# Editing a minibinder against a RelE/ParE family toxin

The target was a type II toxin-antitoxin system RelE/ParE family toxin.

Target sequence: MEFTVEYYETVAGRCPVREFLDALLASDPDDCAAIFAGLAKLRSRQAHREPLAKALGGGLFELRHVGKLNTRVLWFFMKGRRIVAVHGIRNKGQAIAPRDITTARERMHDWQERMT

Starting binder sequence: QSASASAEDILEAFFIFFPRYRELFERFRRTLPPEEEAALASLGERDGFLELVRRFKEWLRSQ

A model of the two together, with the target as the first chain:
Amino acid sequence: MEFTVEYYETVAGRCPVREFLDALLASDPDDCAAIFAGLAKLRSRQAHREPLAKALGGGLFELRHVGKLNTRVLWFFMKGRRIVAVHGIRNKGQAIAPRDITTARERMHDWQERMT
Amino acid sequence: QSASASAEDILEAFFIFFPRYRELFERFRRTLPPEEEAALASLGERDGFLELVRRFKEWLRSQ
């Protein structure tokens, strides 16, 4: 069965992942296209495993593109086969910074509370 | 086998995040001659997407 892809919005109606992708498209278009390709693939259950998807714990997952930048989009599952993108990272290192994990977790909890 | 993301699949993901562009992009796409669409289809999936978006942005500026 197919999943849908959605995104987190702040209370003010901003979408941080959209802002991230807009900037990435301008600065590093190949990486941006790879992330959109990855997001499209996440609509299939078969993509919910490495190398495309990796569990980070606590219900949080990463979509990763290994290229010029180690670009990542953090996401989680919501009820009804929904995938919610919450945070984009342009990371040249191997590890996700704890601050990025904290940000993504806060957004996940915020969205879960507001969309009940 | 893992699903392959076509240029159309990539465009659909793009429109999820930029939904205001969907109708405008459809109008732009109707302006493309068939031979140009074929040439874009011969590019790789990501290269085809990127070229379409580049031309779309140029078309928007001319509107």

Nothing was measured in a lab: every structure and outcome here was a computed prediction.

## Candidate 1: F17S/R46F

In the binder's first helix, F17 nestled among target V5, Y7, V17, L21, F36, L39 and A85, with a backbone hydrogen bond to target R18. Binder R46, in the fourth helix, lay against target A33 and A34.

With F17S/R46F in place, the binder was predicted to bind far worse than the starting design. It could not be placed reliably on the target. Losing the large aromatic ring was a plausible cause, though neither edit was tested alone.

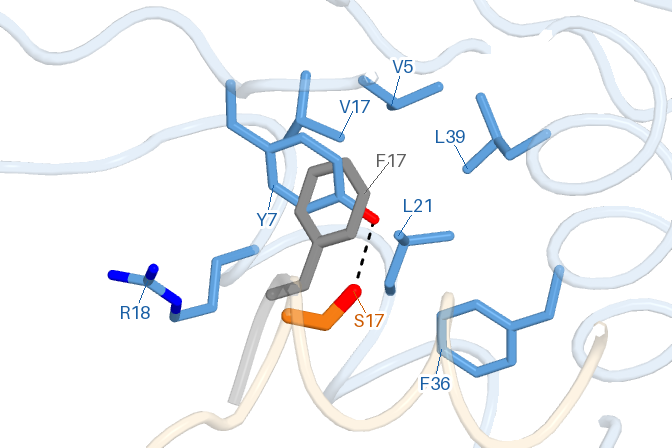
F17S with the old side chain in gray, the new in orange, and target residues including Y7, L21 and F36 in blue. Throughout, dashed lines are the polar contacts of just the one model drawn; a bond that most other predictions lack is treated as absent in the text.

## Candidate 2: D9E

Binder D9, in the first helix, formed a salt bridge with target R43. Given D9E, binding was expected to be greatly diminished. Glutamate only grazed target A40, and binder A5 lost contact with target A37. The charge was unchanged, so the extra methylene may have misaligned the salt bridge, which disappeared.

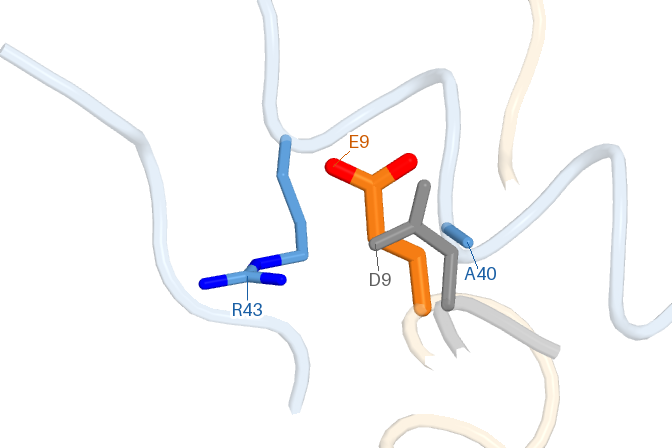
D9E beside target A40 and R43.

## Candidate 3: F17G/R46K

Binder F17 filled the hydrophobic pocket around target Y7 and L21, while binder R46 met target A33 and A34. The sequence containing F17G/R46K was modelled as binding much more loosely.

Lysine preserved the contacts with both alanines, but glycine kept only the backbone hydrogen bond. This suggested that the emptied pocket, or glycine's flexibility within a helix, was costly, although the edits were not separated.

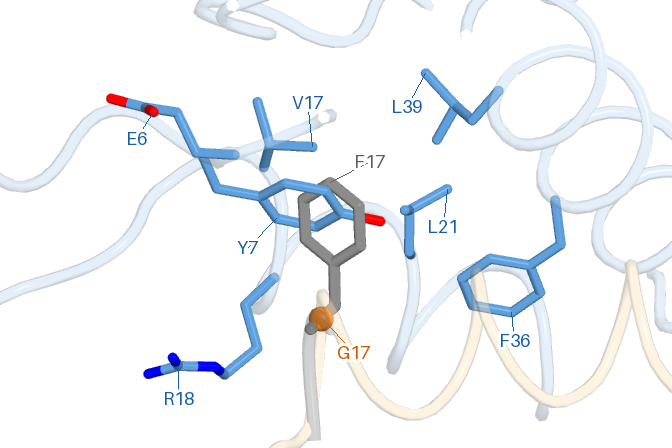
F17G among target residues including Y7, R18, L21 and F36.

## Candidate 4: E12I/V53A

Binder E12, in the first helix, brushed target R43, and binder V53, in the fourth, brushed target L25. The E12I/V53A variant was dropped, with far weaker predicted binding. No dependable arrangement of the complex emerged, and such faint original contacts did not explain so large a loss.

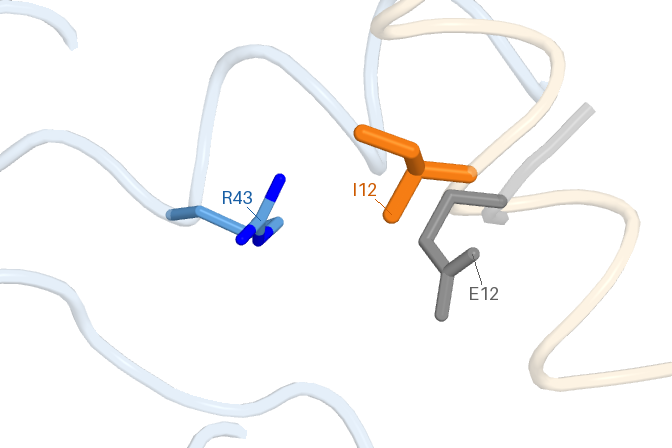
E12I near target R43.

## Candidate 5: D9Y/K57R

Binder D9 paired with target R43, while binder K57, in the fourth helix, scarcely reached target L25. With D9Y/K57R in place, predicted binding was far worse, and the binder's position was uncertain. A bulky, neutral tyrosine could not supply the salt bridge, which may have mattered, but K57R could also have contributed.

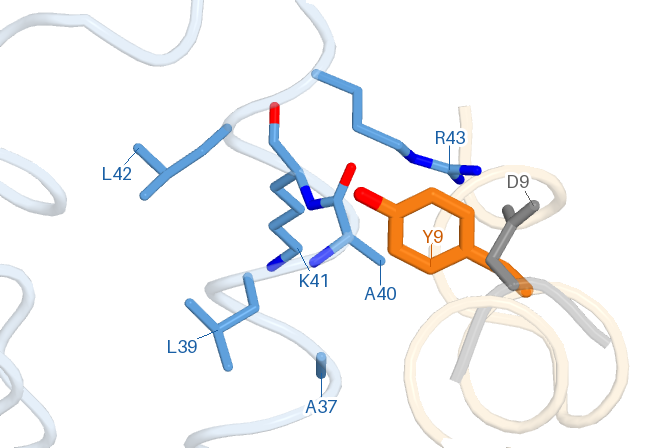
D9Y, overlaid on the earlier design's pose, with target residues including A40, K41 and R43.

## Candidate 6: A5P/A13V

A5, in the binder's opening loop, touched target A37 and K41. Binder A13, in the first helix, touched target F36 and A40. Given A5P/A13V, improved binding was expected, and both edits were carried forward as the running best.

Proline kept the loop's contacts, and valine added target L39. Binder F17 gained packing against target R18 but lost target F36 and A85, and binder F18 also lost target F36. Valine may have filled spare hydrophobic space while proline stiffened the loop, but neither could be credited alone.

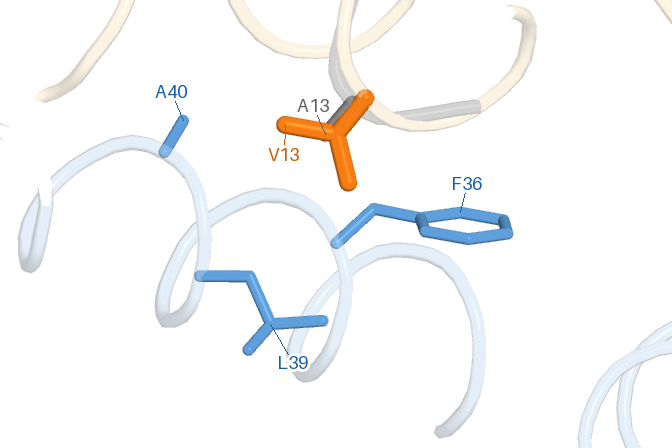
A13V with target F36, L39 and A40.

## Candidate 7: D9E

In the new running best, binder D9 still bridged to target R43. The sequence containing D9E bound with roughly unchanged predicted tightness and was not kept.

Glutamate only skimmed target M1, A40 and R43, while binder F17 traded packing against target R18 for F36. Unlike the starting design, this background apparently tolerated losing the salt bridge.

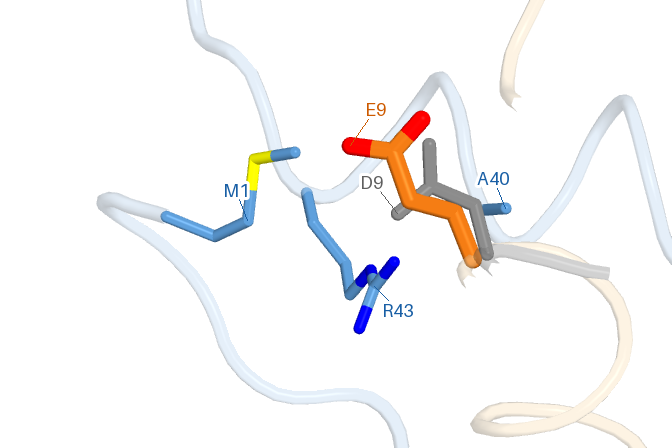
D9E near target M1, A40 and R43.

## Candidate 8: S2V

S2, in the binder's opening loop, made glancing contact with target K41. The S2V variant brought no clear predicted gain or loss and was set aside. Valine rested against target K41, Q46 and A47, but contacts so near a potentially mobile chain end may have been worth little.

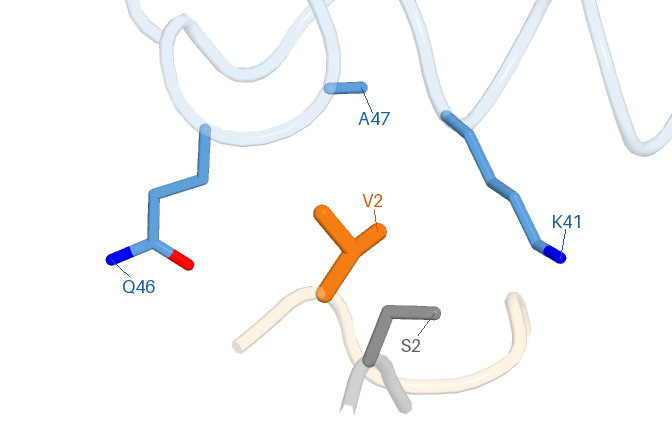
S2V with target K41, Q46 and A47.

## Candidate 9: F18M

F18, in the loop after the binder's first helix, leaned on target R18 and D22. With F18M in place, the binder was predicted to bind worse than the running best.

Methionine met target L21 and D22. Several neighbours shifted: binder V13 lost target F36 and binder I16 lost target V5, although binder E12 gained a salt bridge with target R43. A flexible chain may have replaced the flat ring poorly against the target's arginine.

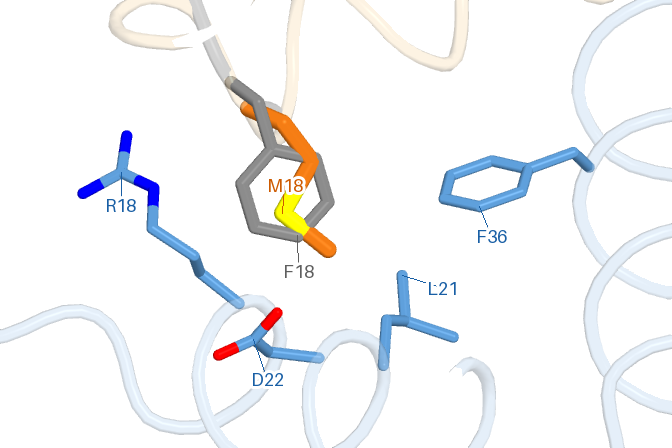
F18M with target R18, L21, D22 and F36.

## Candidate 10: S4E

S4, in the binder's opening loop, lightly touched target K41. The S4E variant was a keeper, with better predicted binding, so the running best became S4E/A5P/A13V.

Glutamate still only brushed that lysine, while binder F17 lost packing against target R18 and binder R46 lost target A33. The contacts did not explain the gain, though longer-range attraction between opposite charges might have contributed.

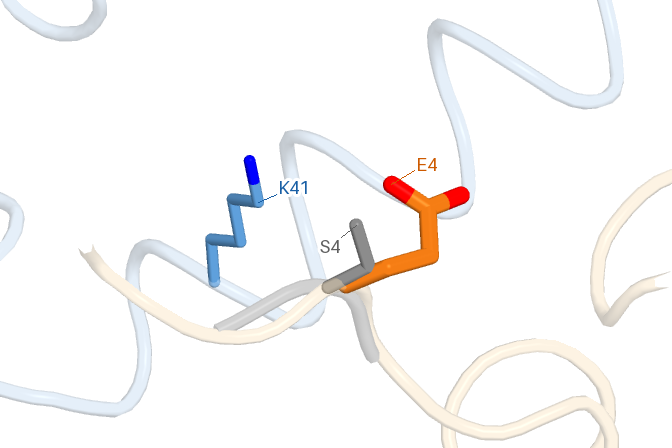
S4E beside target K41.

## Candidate 11: I16Y

Binder I16, in the first helix, sat against target strand residues V5 and Y7. Given I16Y, expected binding was sharply diminished.

Tyrosine retained only target Y7. Binder F17 lost target V5 while gaining packing against target R18 and F36, and binder F18 lost target R18. The larger, more polar ring probably fitted the strand poorly and displaced its neighbours.

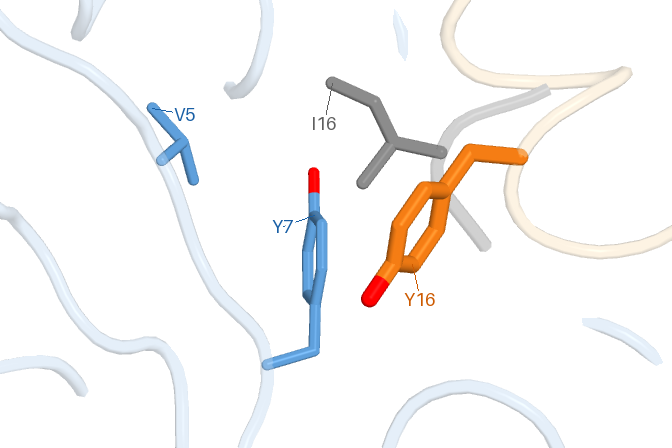
I16Y with target V5 and Y7.

## Candidate 12: D9E/F18M

Binder D9 paired with target R43, and binder F18 covered target R18 and D22. The sequence containing D9E/F18M was computed to bind far more loosely.

The salt bridge vanished, methionine settled against target L21, D22 and F36, and binder V13 lost target F36. The earlier single edits made F18M the likelier cause, without clearing D9E.

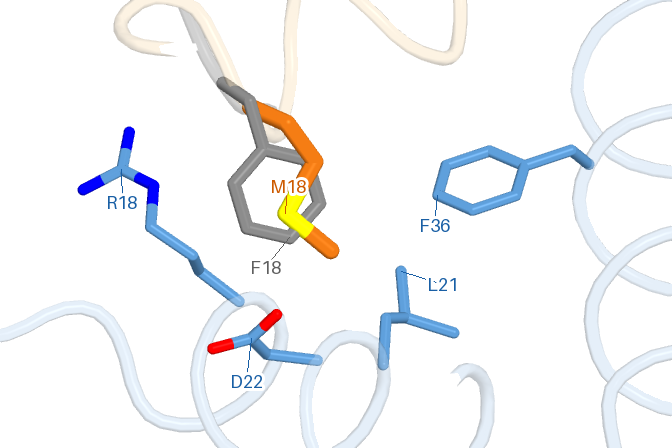
F18M amid target R18, L21, D22 and F36.

## Candidate 13: I16A/F18M

Binder I16 contacted target V5 and Y7, and binder F18 contacted target R18 and D22. The I16A/F18M variant was discarded, as predicted binding fell steeply.

Alanine hardly reached target Y7 and R18, and methionine again met target L21, D22 and F36. A new salt bridge from binder R20 to target D22 apparently could not offset the altered packing. The share due to I16A remained unknown.

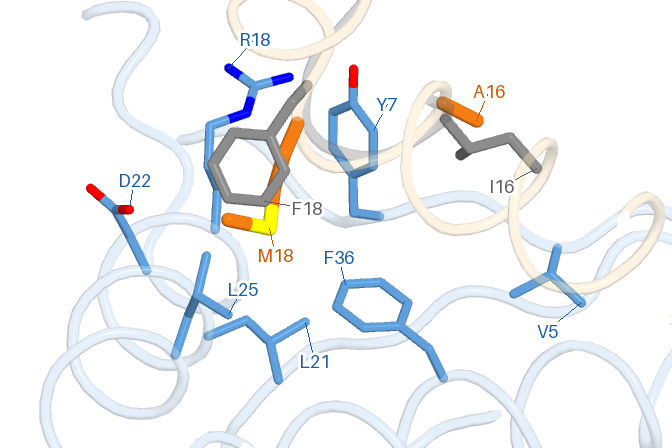
I16A and F18M with target residues including V5, Y7, R18 and D22.

## Candidate 14: F18M/Q63R

Binder F18 rested on target R18 and D22, whereas the binder's last residue, Q63, had no lasting target contact. With F18M/Q63R in place, the binder was modelled as binding far worse.

The new arginine found no steady partner. Methionine exchanged target R18 for L21, and binder I16 lost target V5, making F18M the more plausible cause.

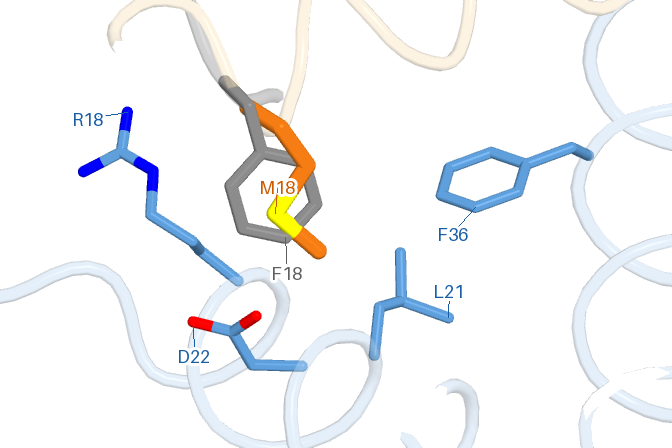
F18M beside target R18, L21, D22 and F36.

## Candidate 15: F18M/F28Q

Binder F18 touched target R18 and D22, while F28, in the binder's second helix, lay outside the interface. Given F18M/F28Q, much weaker binding was expected.

Glutamine stayed out of contact, methionine met target L21 and D22, and binder V13 and I16 lost target F36 and V5, respectively. F28Q might have disturbed the binder's fold, but its effect was not isolated.

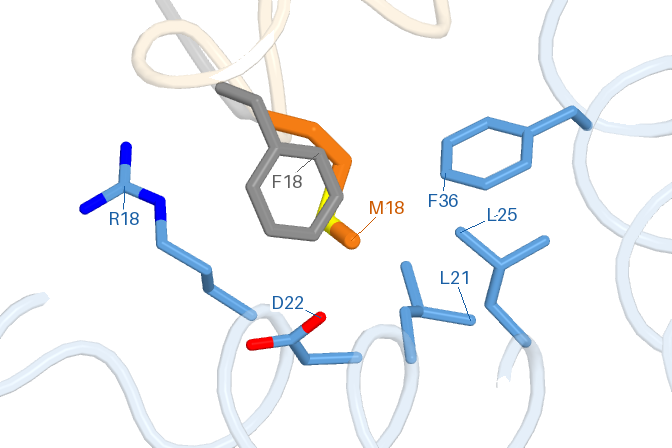
F18M with target R18, L21, D22, L25 and F36.

## Candidate 16: D9E

The running best retained the salt bridge from binder D9 to target R43. The sequence containing D9E was predicted to bind about as tightly and was not adopted. Glutamate merely grazed target M1, A40 and R43, and binder F17 regained target F36, perhaps compensating for the missing bridge.

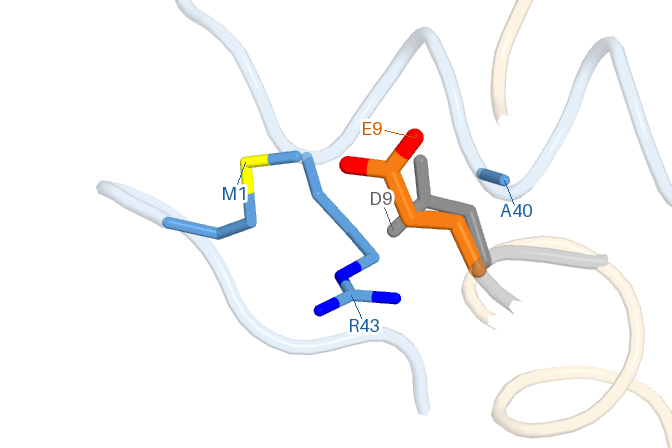
D9E with target M1, A40 and R43.

## Candidate 17: F18M

Binder F18, lying against target R18 and D22, was now edited alone in the S4E/A5P/A13V background. The F18M variant was dropped for far worse predicted binding.

Methionine contacted target L21, D22 and F36, while binder V13 and I16 again lost target F36 and V5. New contacts, such as binder F14 with target L25, seemingly did not compensate. F18M alone thus sufficed for a large loss like those of the paired edits containing it.

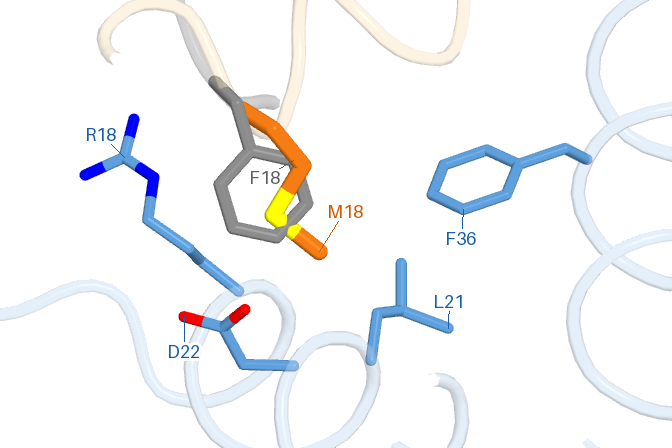
F18M near target R18, L21, D22 and F36.

## Candidate 18: S2V/D9E

Binder S2 brushed target K41, and binder D9 bridged to target R43. With S2V/D9E in place, predicted binding was about the same, and neither edit was kept.

Valine reached target K41, Q46 and A47, the salt bridge was lost, and binder R46 approached the similarly charged target K41. Two edits that had each been neutral after A5P/A13V appeared neutral together.

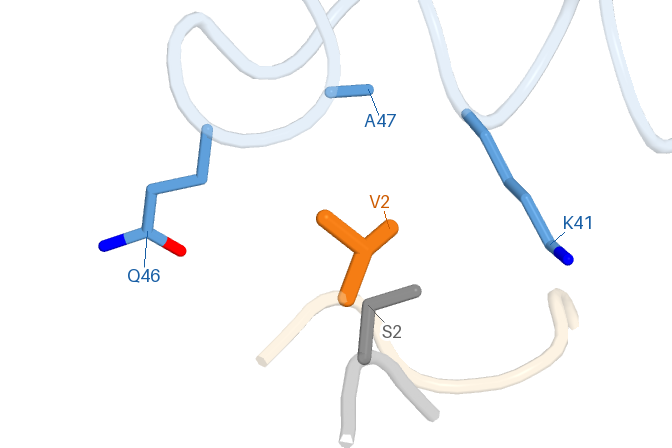
S2V beside target K41, Q46 and A47.

## Candidate 19: E36D

E36, in the binder's third helix, made no persistent contact with the target. Given E36D, binding was expected to be essentially unaltered, and the running best stood. Aspartate also found no target partner, so shortening this acidic side chain probably mattered little.

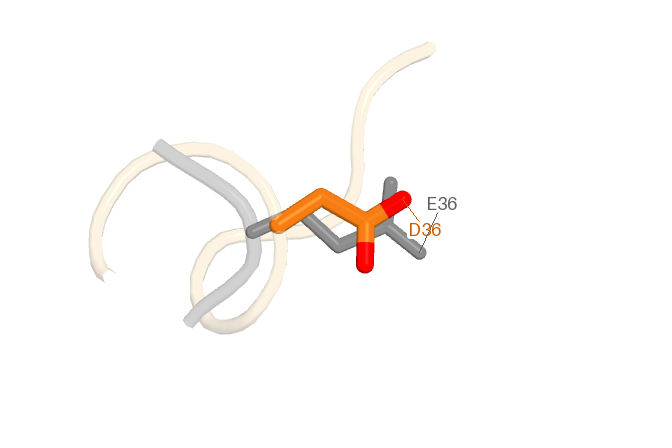
E36D, with no target residue near enough to be drawn.

## The final design and what the predictions favored

The best design overall was S4E/A5P/A13V, with a confidently modelled interface and far better predicted binding than the start.

Final binder sequence: QSAEPSAEDILEVFFIFFPRYRELFERFRRTLPPEEEAALASLGERDGFLELVRRFKEWLRSQ

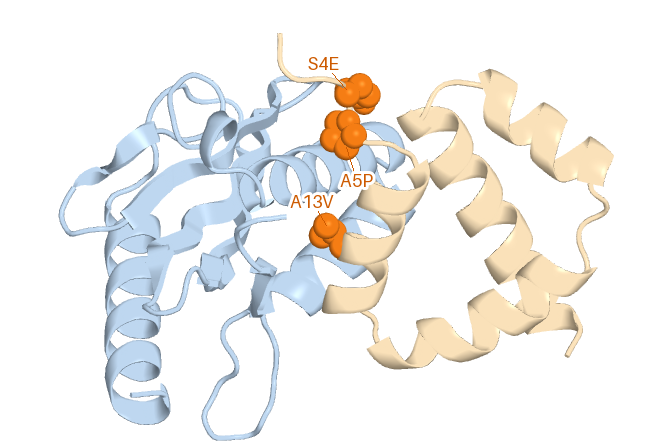
The final complex, with the target in pale blue, the binder in pale orange, and the S4E, A5P and A13V side chains as orange spheres.

The predictions favored a hydrophobic face centred on the binder's first helix. Binder F17 supplied an aromatic ring to the pocket of target V5, Y7, V17, L21, L39 and A85. Beside it, binder I16 offered a branched aliphatic chain to the target's strand, and binder F18 laid a second ring against target R18 and D22. Binder I10, V13 and F14 covered target F36, A37, L39 and A40. From the fourth helix, binder F49 and L50, never edited, extended the nonpolar face toward target P29 and A33.

At the rim, the predictions favored glutamate at binder position 4, near target K41, and proline at 5 together with valine at 13. Aspartate was the safest choice at binder position 9, since glutamate was tolerated only after A5P/A13V.

The clearest edits to avoid were methionine at binder position 18 and tyrosine at 16. Shrinking binder F17 or I16, introducing D9Y, and making E12I/V53A also went with large predicted losses, though only in paired edits. Extra contacts at the binder's tip brought no predicted benefit.